Changing a nanobody's interface with a Bacteroidales ATP-binding protein

The target, an ATP-binding protein from Bacteroidales (possibly one domain of it): LLYVKAFIERMIELARHQNPCDTICFHTEISPADLILYADENLIAQVVINLLKNAIQAIGSQPDGRIELRAYCNDMEEIWIEIKNNGPEIPSEIAEHIFIPFFTTKENGSGIGLSISRQIMRLSGGSLTLLREKETTFILKFK

The starting nanobody, numbered sequentially rather than by an antibody scheme: EVQLVESGGGVVQPGGSLRLSCVASRITSKYWSMAWYRQTPGNQRDWLATINSEGRTKYADSVKGRFTVSRDNAKNTVYLQMNSLRPEDTALYYCRDNSTNYWGQGTLVTVSS

This is the structural model for those sequences.
Amino acid sequence: LLYVKAFIERMIELARHQNPCDTICFHTEISPADLILYADENLIAQVVINLLKNAIQAIGSQPDGRIELRAYCNDMEEIWIEIKNNGPEIPSEIAEHIFIPFFTTKENGSGIGLSISRQIMRLSGGSLTLLREKETTFILKFK
Amino acid sequence: EVQLVESGGGVVQPGGSLRLSCVASRITSKYWSMAWYRQTPGNQRDWLATINSEGRTKYADSVKGRFTVSRDNAKNTVYLQMNSLRPEDTALYYCRDNSTNYWGQGTLVTVSS
Repeated sequence: LLYVKAFIERMIELARHQNPCDTICFHTEISPADLILYADENLIAQVVINLLKNAIQAIGSQPDGRIELRAYCNDMEEIWIEIKNNGPEIPSEIAEHIFIPFFTTKENGSGIGLSISRQIMRLSGGSLTLLREKETTFILKFK
Repeated sequence: EVQLVESGGGVVQPGGSLRLSCVASRITSKYWSMAWYRQTPGNQRDWLATINSEGRTKYADSVKGRFTVSRDNAKNTVYLQMNSLRPEDTALYYCRDNSTNYWGQGTLVTVSS
């Protein structure tokens, strides 16, 4: 059982401590404020930390860097956690490949973080998807 | 709604100093970031400096060493101290709340003898 607001705040603090984030700002929107999620905290933390690390790295030294975390219960009574960043868009030609094990466009990347994150979400009864509208958004969907 | 109000612009001679202020109506995020930009007619806004809620700062190369960004969290205010001003620093100066993408209305700085 997770209290989503406190969990997200801990994840942000951990990610900022573990990664050089320069002047990147973080914005959170948790609705309702007392939102509860039934999931393994350690497993979901691995997913969220990996996604935050990716967002920080994508933004890099961008002067207006922003990461937005939203969590809510949708109309289908599913809990979604969205992690959005305003870094460079993921090109369409690689978007289909980012979840493939060992795929990476980073010099120091192993290419397993997103594939493991997707597998953790499947094992948790949910999914991890990429939405490429205006800004890059990864969505953790829980049933 | 967040409103940003810049002030402190004016006319100054080359080599002079000015301190700009940006007052925010409220804080919208624990992890906020605010930035200063400037714009000359016919050009895009140029980023100058950023400061975040922890006091970390970053500067564009063109102003590094001459401009200093600072904050007063009790007043929801960030400042831009501009030293050793040059005629090319003449511009309309804006602050921006990067957490919500709100902009201020701008304050005019003119560097002229």

All structures and outcomes here were predicted by a model and, though plausible, were never verified by experiment.

The first step changed the binder's Y to F at position 31 in CDR1 and T to W at position 57 in CDR2. Y31 had rested against target I12, R16 and F26, sharing a backbone hydrogen bond with F26, while T57 only grazed target T23. The variant greatly underperformed the start in silico and was dropped. The model could not place it reliably, perhaps because of the lost hydroxyl, the added bulk or both.

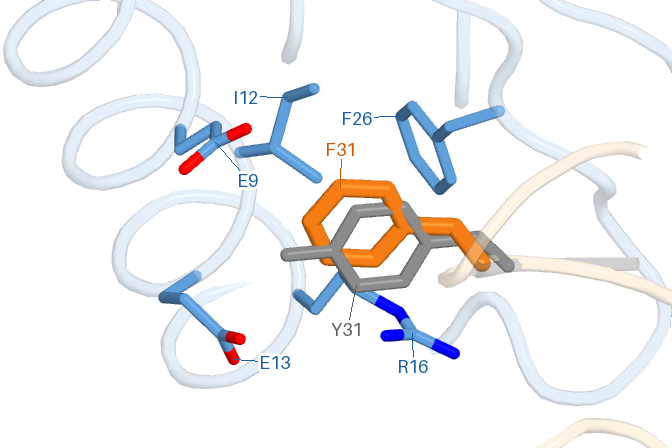
Y to F at position 31, with the old side chain gray, the new one orange and target E9, I12, E13, R16 and F26 blue. In every panel, a dashed line is a polar contact in that particular model; the text goes by what most predictions agree on, which may be fewer bonds.

Step two changed E to D at position 54 in CDR2, where the glutamate formed a salt bridge with target R16. This underperformed the start by a wide margin, with no dependable pose. Aspartate keeps the charge but is one carbon shorter, so reach probably mattered.

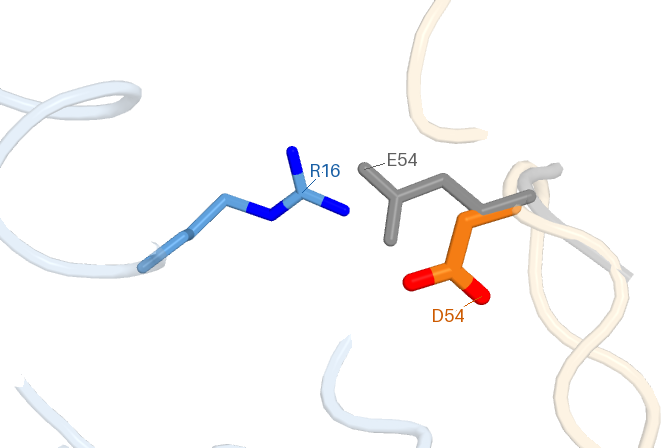
E to D at position 54, with target R16.

Step three changed N to I at position 98 and S to A at position 99 in CDR3. The old residues had touched target D64 and C25, respectively. In silico the pair outperformed the start, and both changes were kept. I98 lay against C25 and D64, A99 met H27, and binder K58 gained contact with target P63. Isoleucine plausibly suited the nonpolar cysteine, although neither change was tested alone.

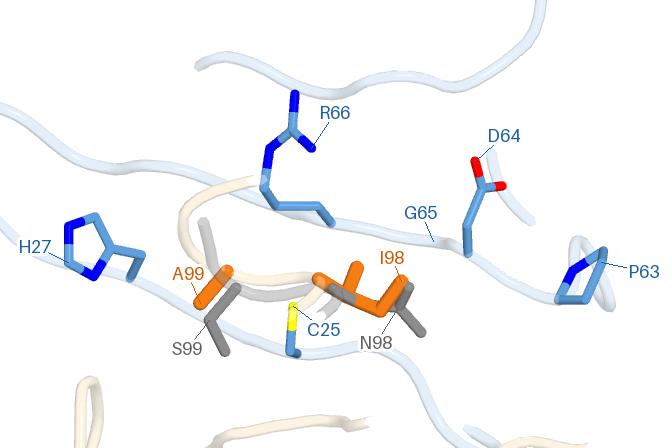
N to I at position 98 and S to A at position 99, with target C25, H27 and D64.

Step four changed S to Y at position 29 in CDR1, replacing a hydrogen bond partner of the target's F26 backbone. The result heavily underperformed the best design so far. Its placement was uncertain, suggesting that a large ring could not fit so near the target strand.

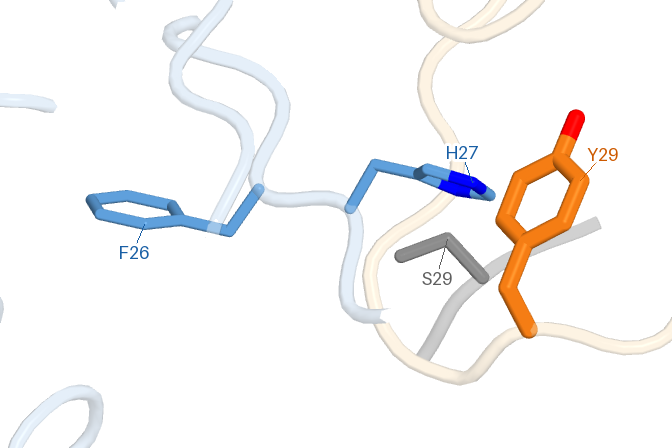
S to Y at position 29, with target F26 and H27.

Step five combined Y to L at position 31 with A to N at position 99. Y31 touched target I12, R16 and F26 and by now hydrogen-bonded to E13, while A99 touched H27. This design underperformed badly and found no clear pose. Leucine's lack of a ring and a side-chain hydrogen bond donor may have hurt, but so may the asparagine.

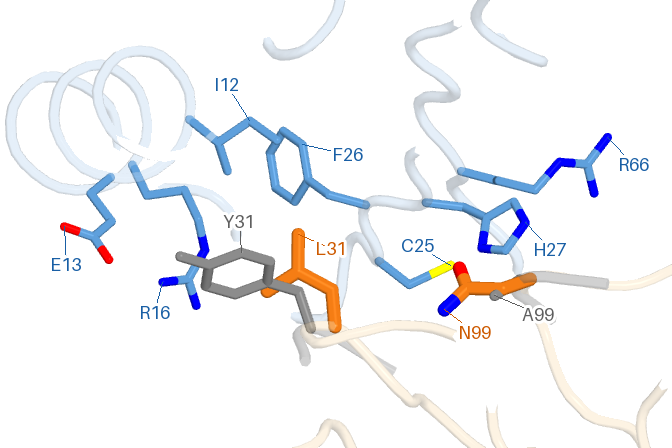
Y to L at position 31 and A to N at position 99, with target I12, E13, R16, F26 and H27.

In step six, S to H at position 29 and K to N at position 30 replaced residues bonded to the target's F26 backbone and E13 carboxylate, respectively. In silico the variant underperformed severely. No trustworthy complex emerged, possibly through crowding at position 29 or loss of the positive charge beside it.

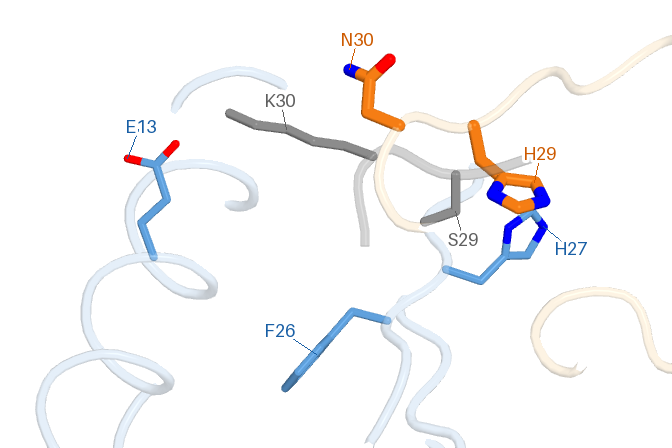
S to H at position 29 and K to N at position 30, with target E13, F26 and H27.

Step seven changed I to P at position 98, which lay against target C25 and D64. It greatly underperformed the best design so far, and the pose became unreliable. Proline restricts the backbone and lacks an amide hydrogen, so it may have distorted CDR3.

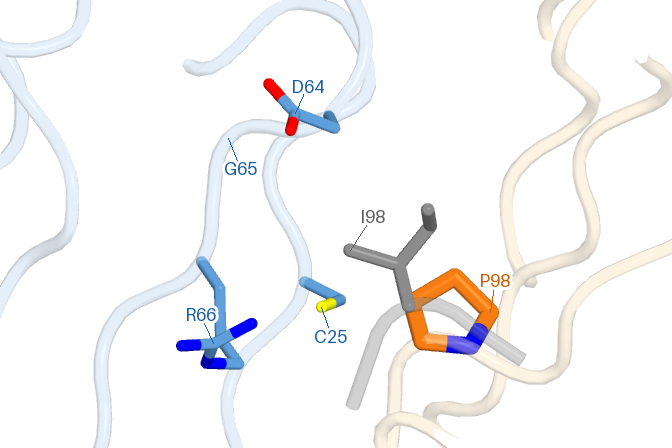
I to P at position 98, with target C25, D64, G65 and R66.

Step eight paired R to S at position 56 in CDR2 with A to P at position 99. The old residues had touched target D22 and H27, respectively. By a large margin, the pair underperformed. With no credible pose, a stiffened loop and the loss of a positive charge near D22 both remained possible causes.

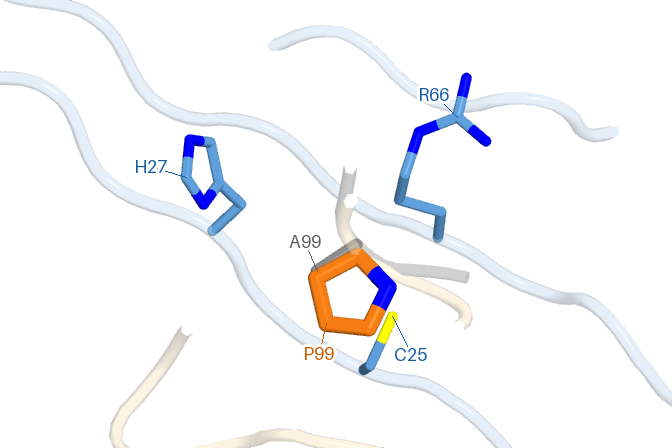
A to P at position 99, with target C25, H27 and R66.

Step nine changed S to T at position 29, the residue bonded to the target's F26 backbone. It roughly matched the best design so far in silico, and serine stayed. Threonine preserved the bond, probably because it also offers a hydroxyl on a short side chain. Binder Y31 gained packing with target E13, while S33 and A99 lost theirs with target C25 and H27.

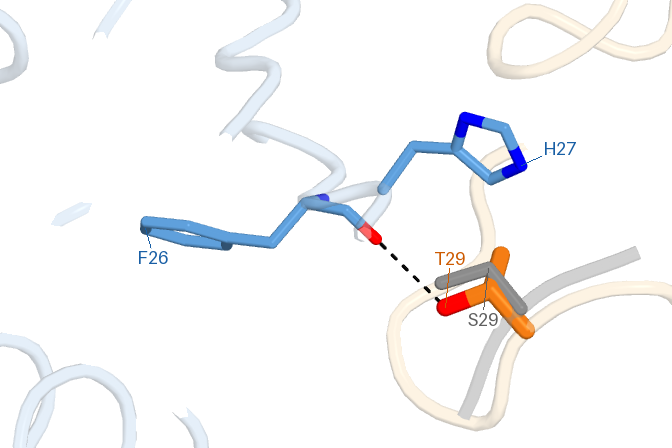
S to T at position 29, with target F26 and H27.

Step ten changed R to E at position 56, beside target D22, and I to Y at position 98, beside target C25 and D64. The variant underperformed sharply and could not be positioned with confidence. Glutamate may have repelled D22, or tyrosine may have been too large.

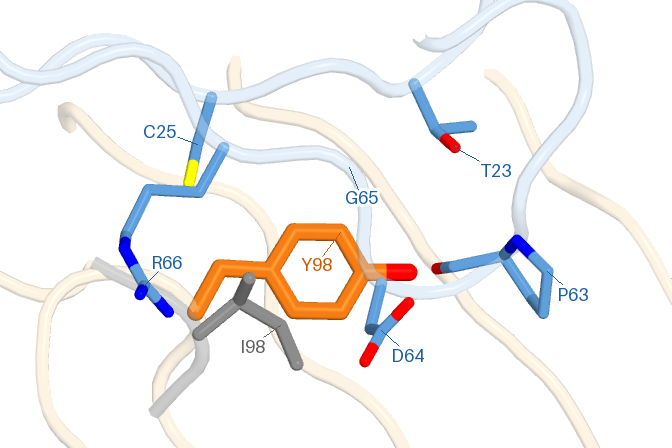
I to Y at position 98, with target T23, C25, D64 and R66.

Step eleven changed N to D at position 101, a CDR3 site with no consistent target contact. It outperformed the best design so far in silico and was carried forward. D101 only brushed target R66, too little contact to explain the gain, though attraction between their opposite charges may have helped.

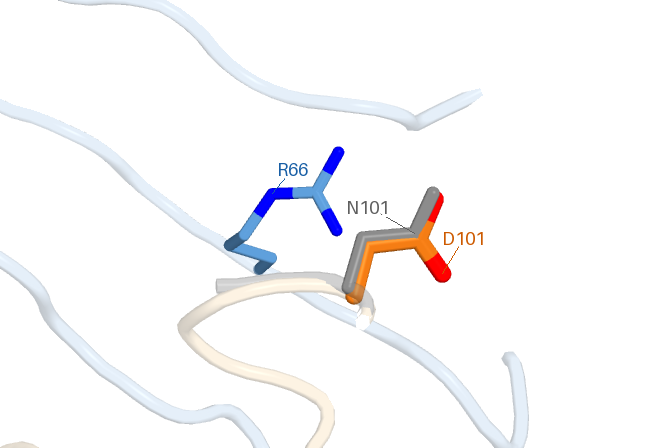
N to D at position 101, with target R66.

Step twelve changed E to L at position 54 and R to S at position 96 in CDR3. E54 had formed a salt bridge with target R16, and R96 another with D64, despite lying near the like-charged target R66. This combination underperformed greatly. No reliable pose remained, probably because neither replacement could form a charge pair.

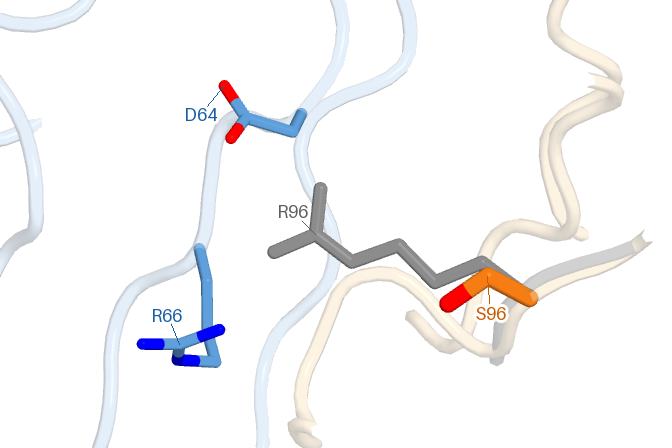
R to S at position 96, with target D64 and R66.

Step thirteen restored two starting residues, with I to N at position 98 and A to S at position 99. I98 had touched target C25 and D64, its backbone now hydrogen-bonding to R66, and A99 had touched H27. The reversal heavily underperformed in silico. N98 kept only D64 and S99 returned to C25, while binder K30, R56 and K58 lost contacts with target E13, T23 and P63, respectively. The nonpolar pair thus seemed to help seat the other loops too.

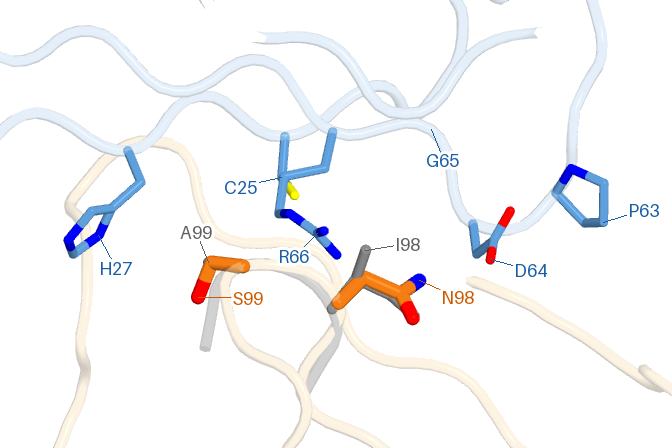
I to N at position 98 and A to S at position 99, with target C25, H27, D64 and R66.

Step fourteen changed Y to W at position 31 and S to A at position 33 in CDR1. Y31 had engaged target I12, E13, R16 and F26, and S33 had hydrogen-bonded to the T23 backbone. Together they outperformed the best design so far and were kept. W31 retained the tyrosine's contacts and added packing against E9 and E13, while A33 traded the hydrogen bond for contact with C25. Binder K30 switched its salt bridge from E13 to E9, and R56 eased away from target T23. The broader ring probably covered the target helix better, and alanine may have suited the cysteine, but their contributions were not separated.

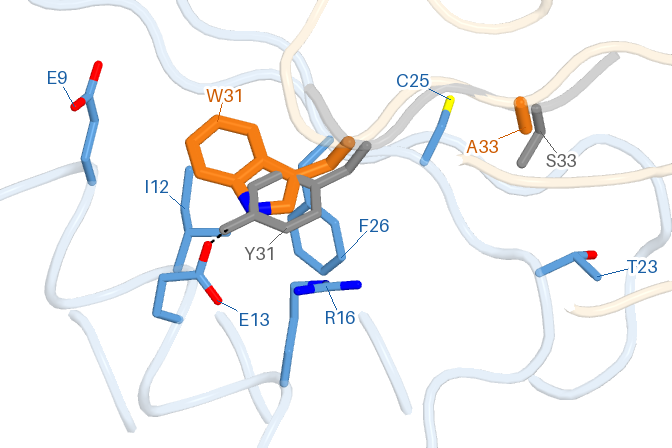
Y to W at position 31 and S to A at position 33, with target E9, I12, E13, R16, C25 and F26.

Step fifteen changed R to A at position 56 and K to G at position 58 in CDR2. R56 only skimmed target D22 and T23, but K58 formed a salt bridge with D22, lay along T23 and P63, and hydrogen-bonded to the S61 backbone. In silico the pair underperformed by a wide margin. A56 kept the faint contacts, whereas G58 merely grazed T23, making the missing lysine the likelier cause.

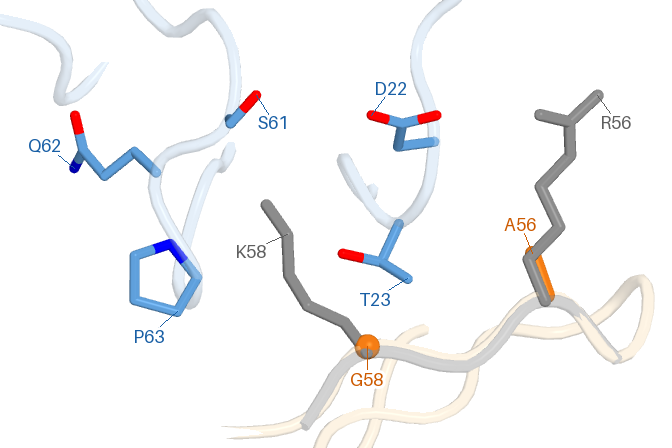
R to A at position 56 and K to G at position 58, with target D22, T23, S61 and P63.

Step sixteen changed T to S at position 50 in CDR2 and D to N at position 101. T50 had touched target T23 and hydrogen-bonded to the P63 backbone, and D101 had brushed R66. The variant underperformed and was set aside. S50 kept both interactions, but N101 had no lasting contact. Binder A99 lost target H27, and K58 gained packing with target D22. Given step eleven, the lost negative charge was a plausible cause.

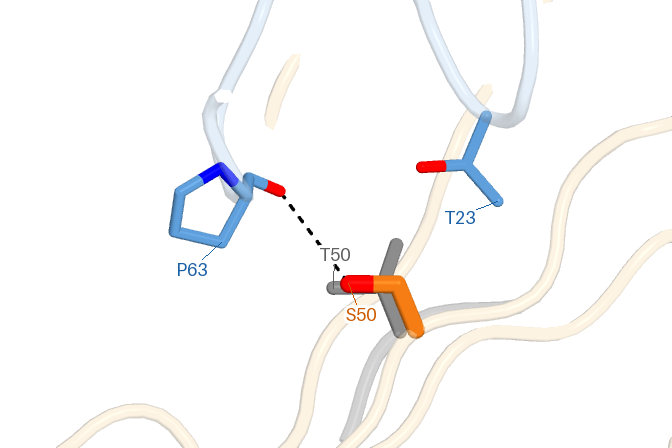
T to S at position 50, with target T23 and P63.

Step seventeen changed K to R at position 30, the salt bridge partner of target E9. The result was about level with the best design so far, so lysine remained. Arginine bridged both E9 and E13, suggesting that a positive charge sufficed and another partner added little.

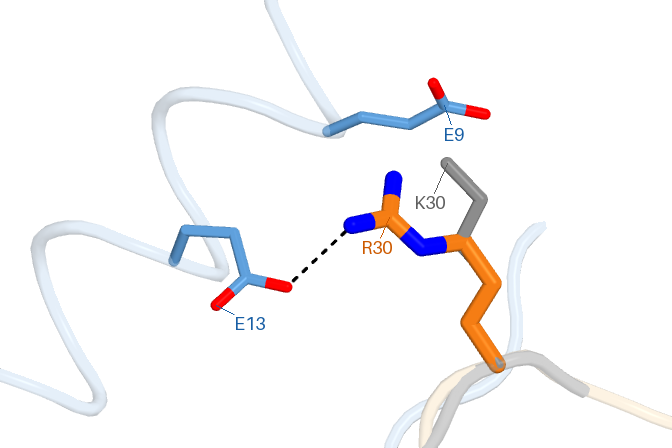
K to R at position 30, with target E9 and E13.

Step eighteen changed K to Y at position 30 and R to Q at position 96, which had formed salt bridges with target E9 and D64, respectively. The design underperformed severely in silico. Its pose was unresolved, probably because one or both charge pairs mattered.

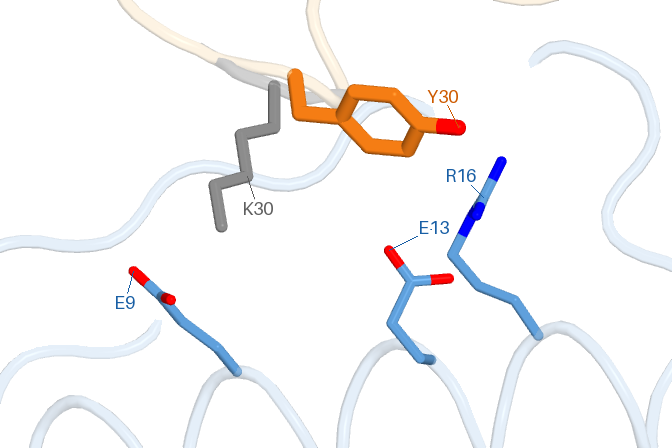
K to Y at position 30, with target E9, E13 and R16.

The best design overall came from step fourteen and far outperformed the start in silico. It carried the new residues W31, A33, I98, A99 and D101, and its interface was predicted with confidence.

Its sequence: EVQLVESGGGVVQPGGSLRLSCVASRITSKWWAMAWYRQTPGNQRDWLATINSEGRTKYADSVKGRFTVSRDNAKNTVYLQMNSLRPEDTALYYCRDIATDYWGQGTLVTVSS

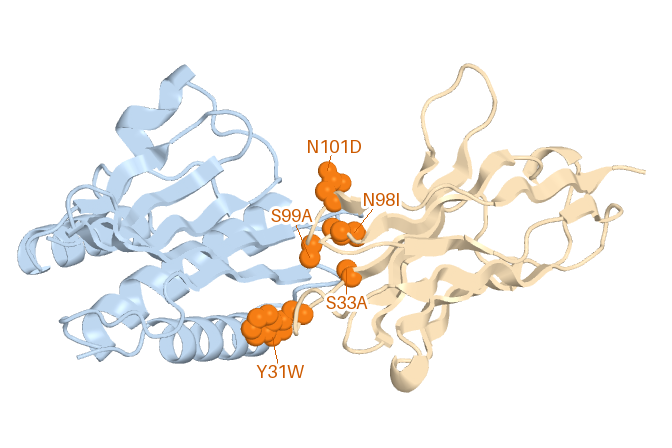
The final complex, with the target pale blue, the binder pale orange and side chains that differ from the start as orange spheres.

Against this target, the predictions favored a large aromatic side chain able to donate a hydrogen bond at binder position 31, spanning the target helix and F26. Beside it they favored a positive residue at 30 and a small hydroxyl-bearing one at 29. Around target C25 and H27 they preferred nonpolar residues, with alanine at 33 and 99 and isoleucine at 98, although each arrived in a paired change. The favored design also matched charges, setting binder E54 against target R16, K58 against D22, R96 against D64 and, loosely, D101 near R66. The predictions argued against rings at 29, a shorter acid at 54 and proline at 98. Less certainly, since the changes came in pairs, they also disfavored proline at 99 and uncharged replacements for the residues that formed salt bridges.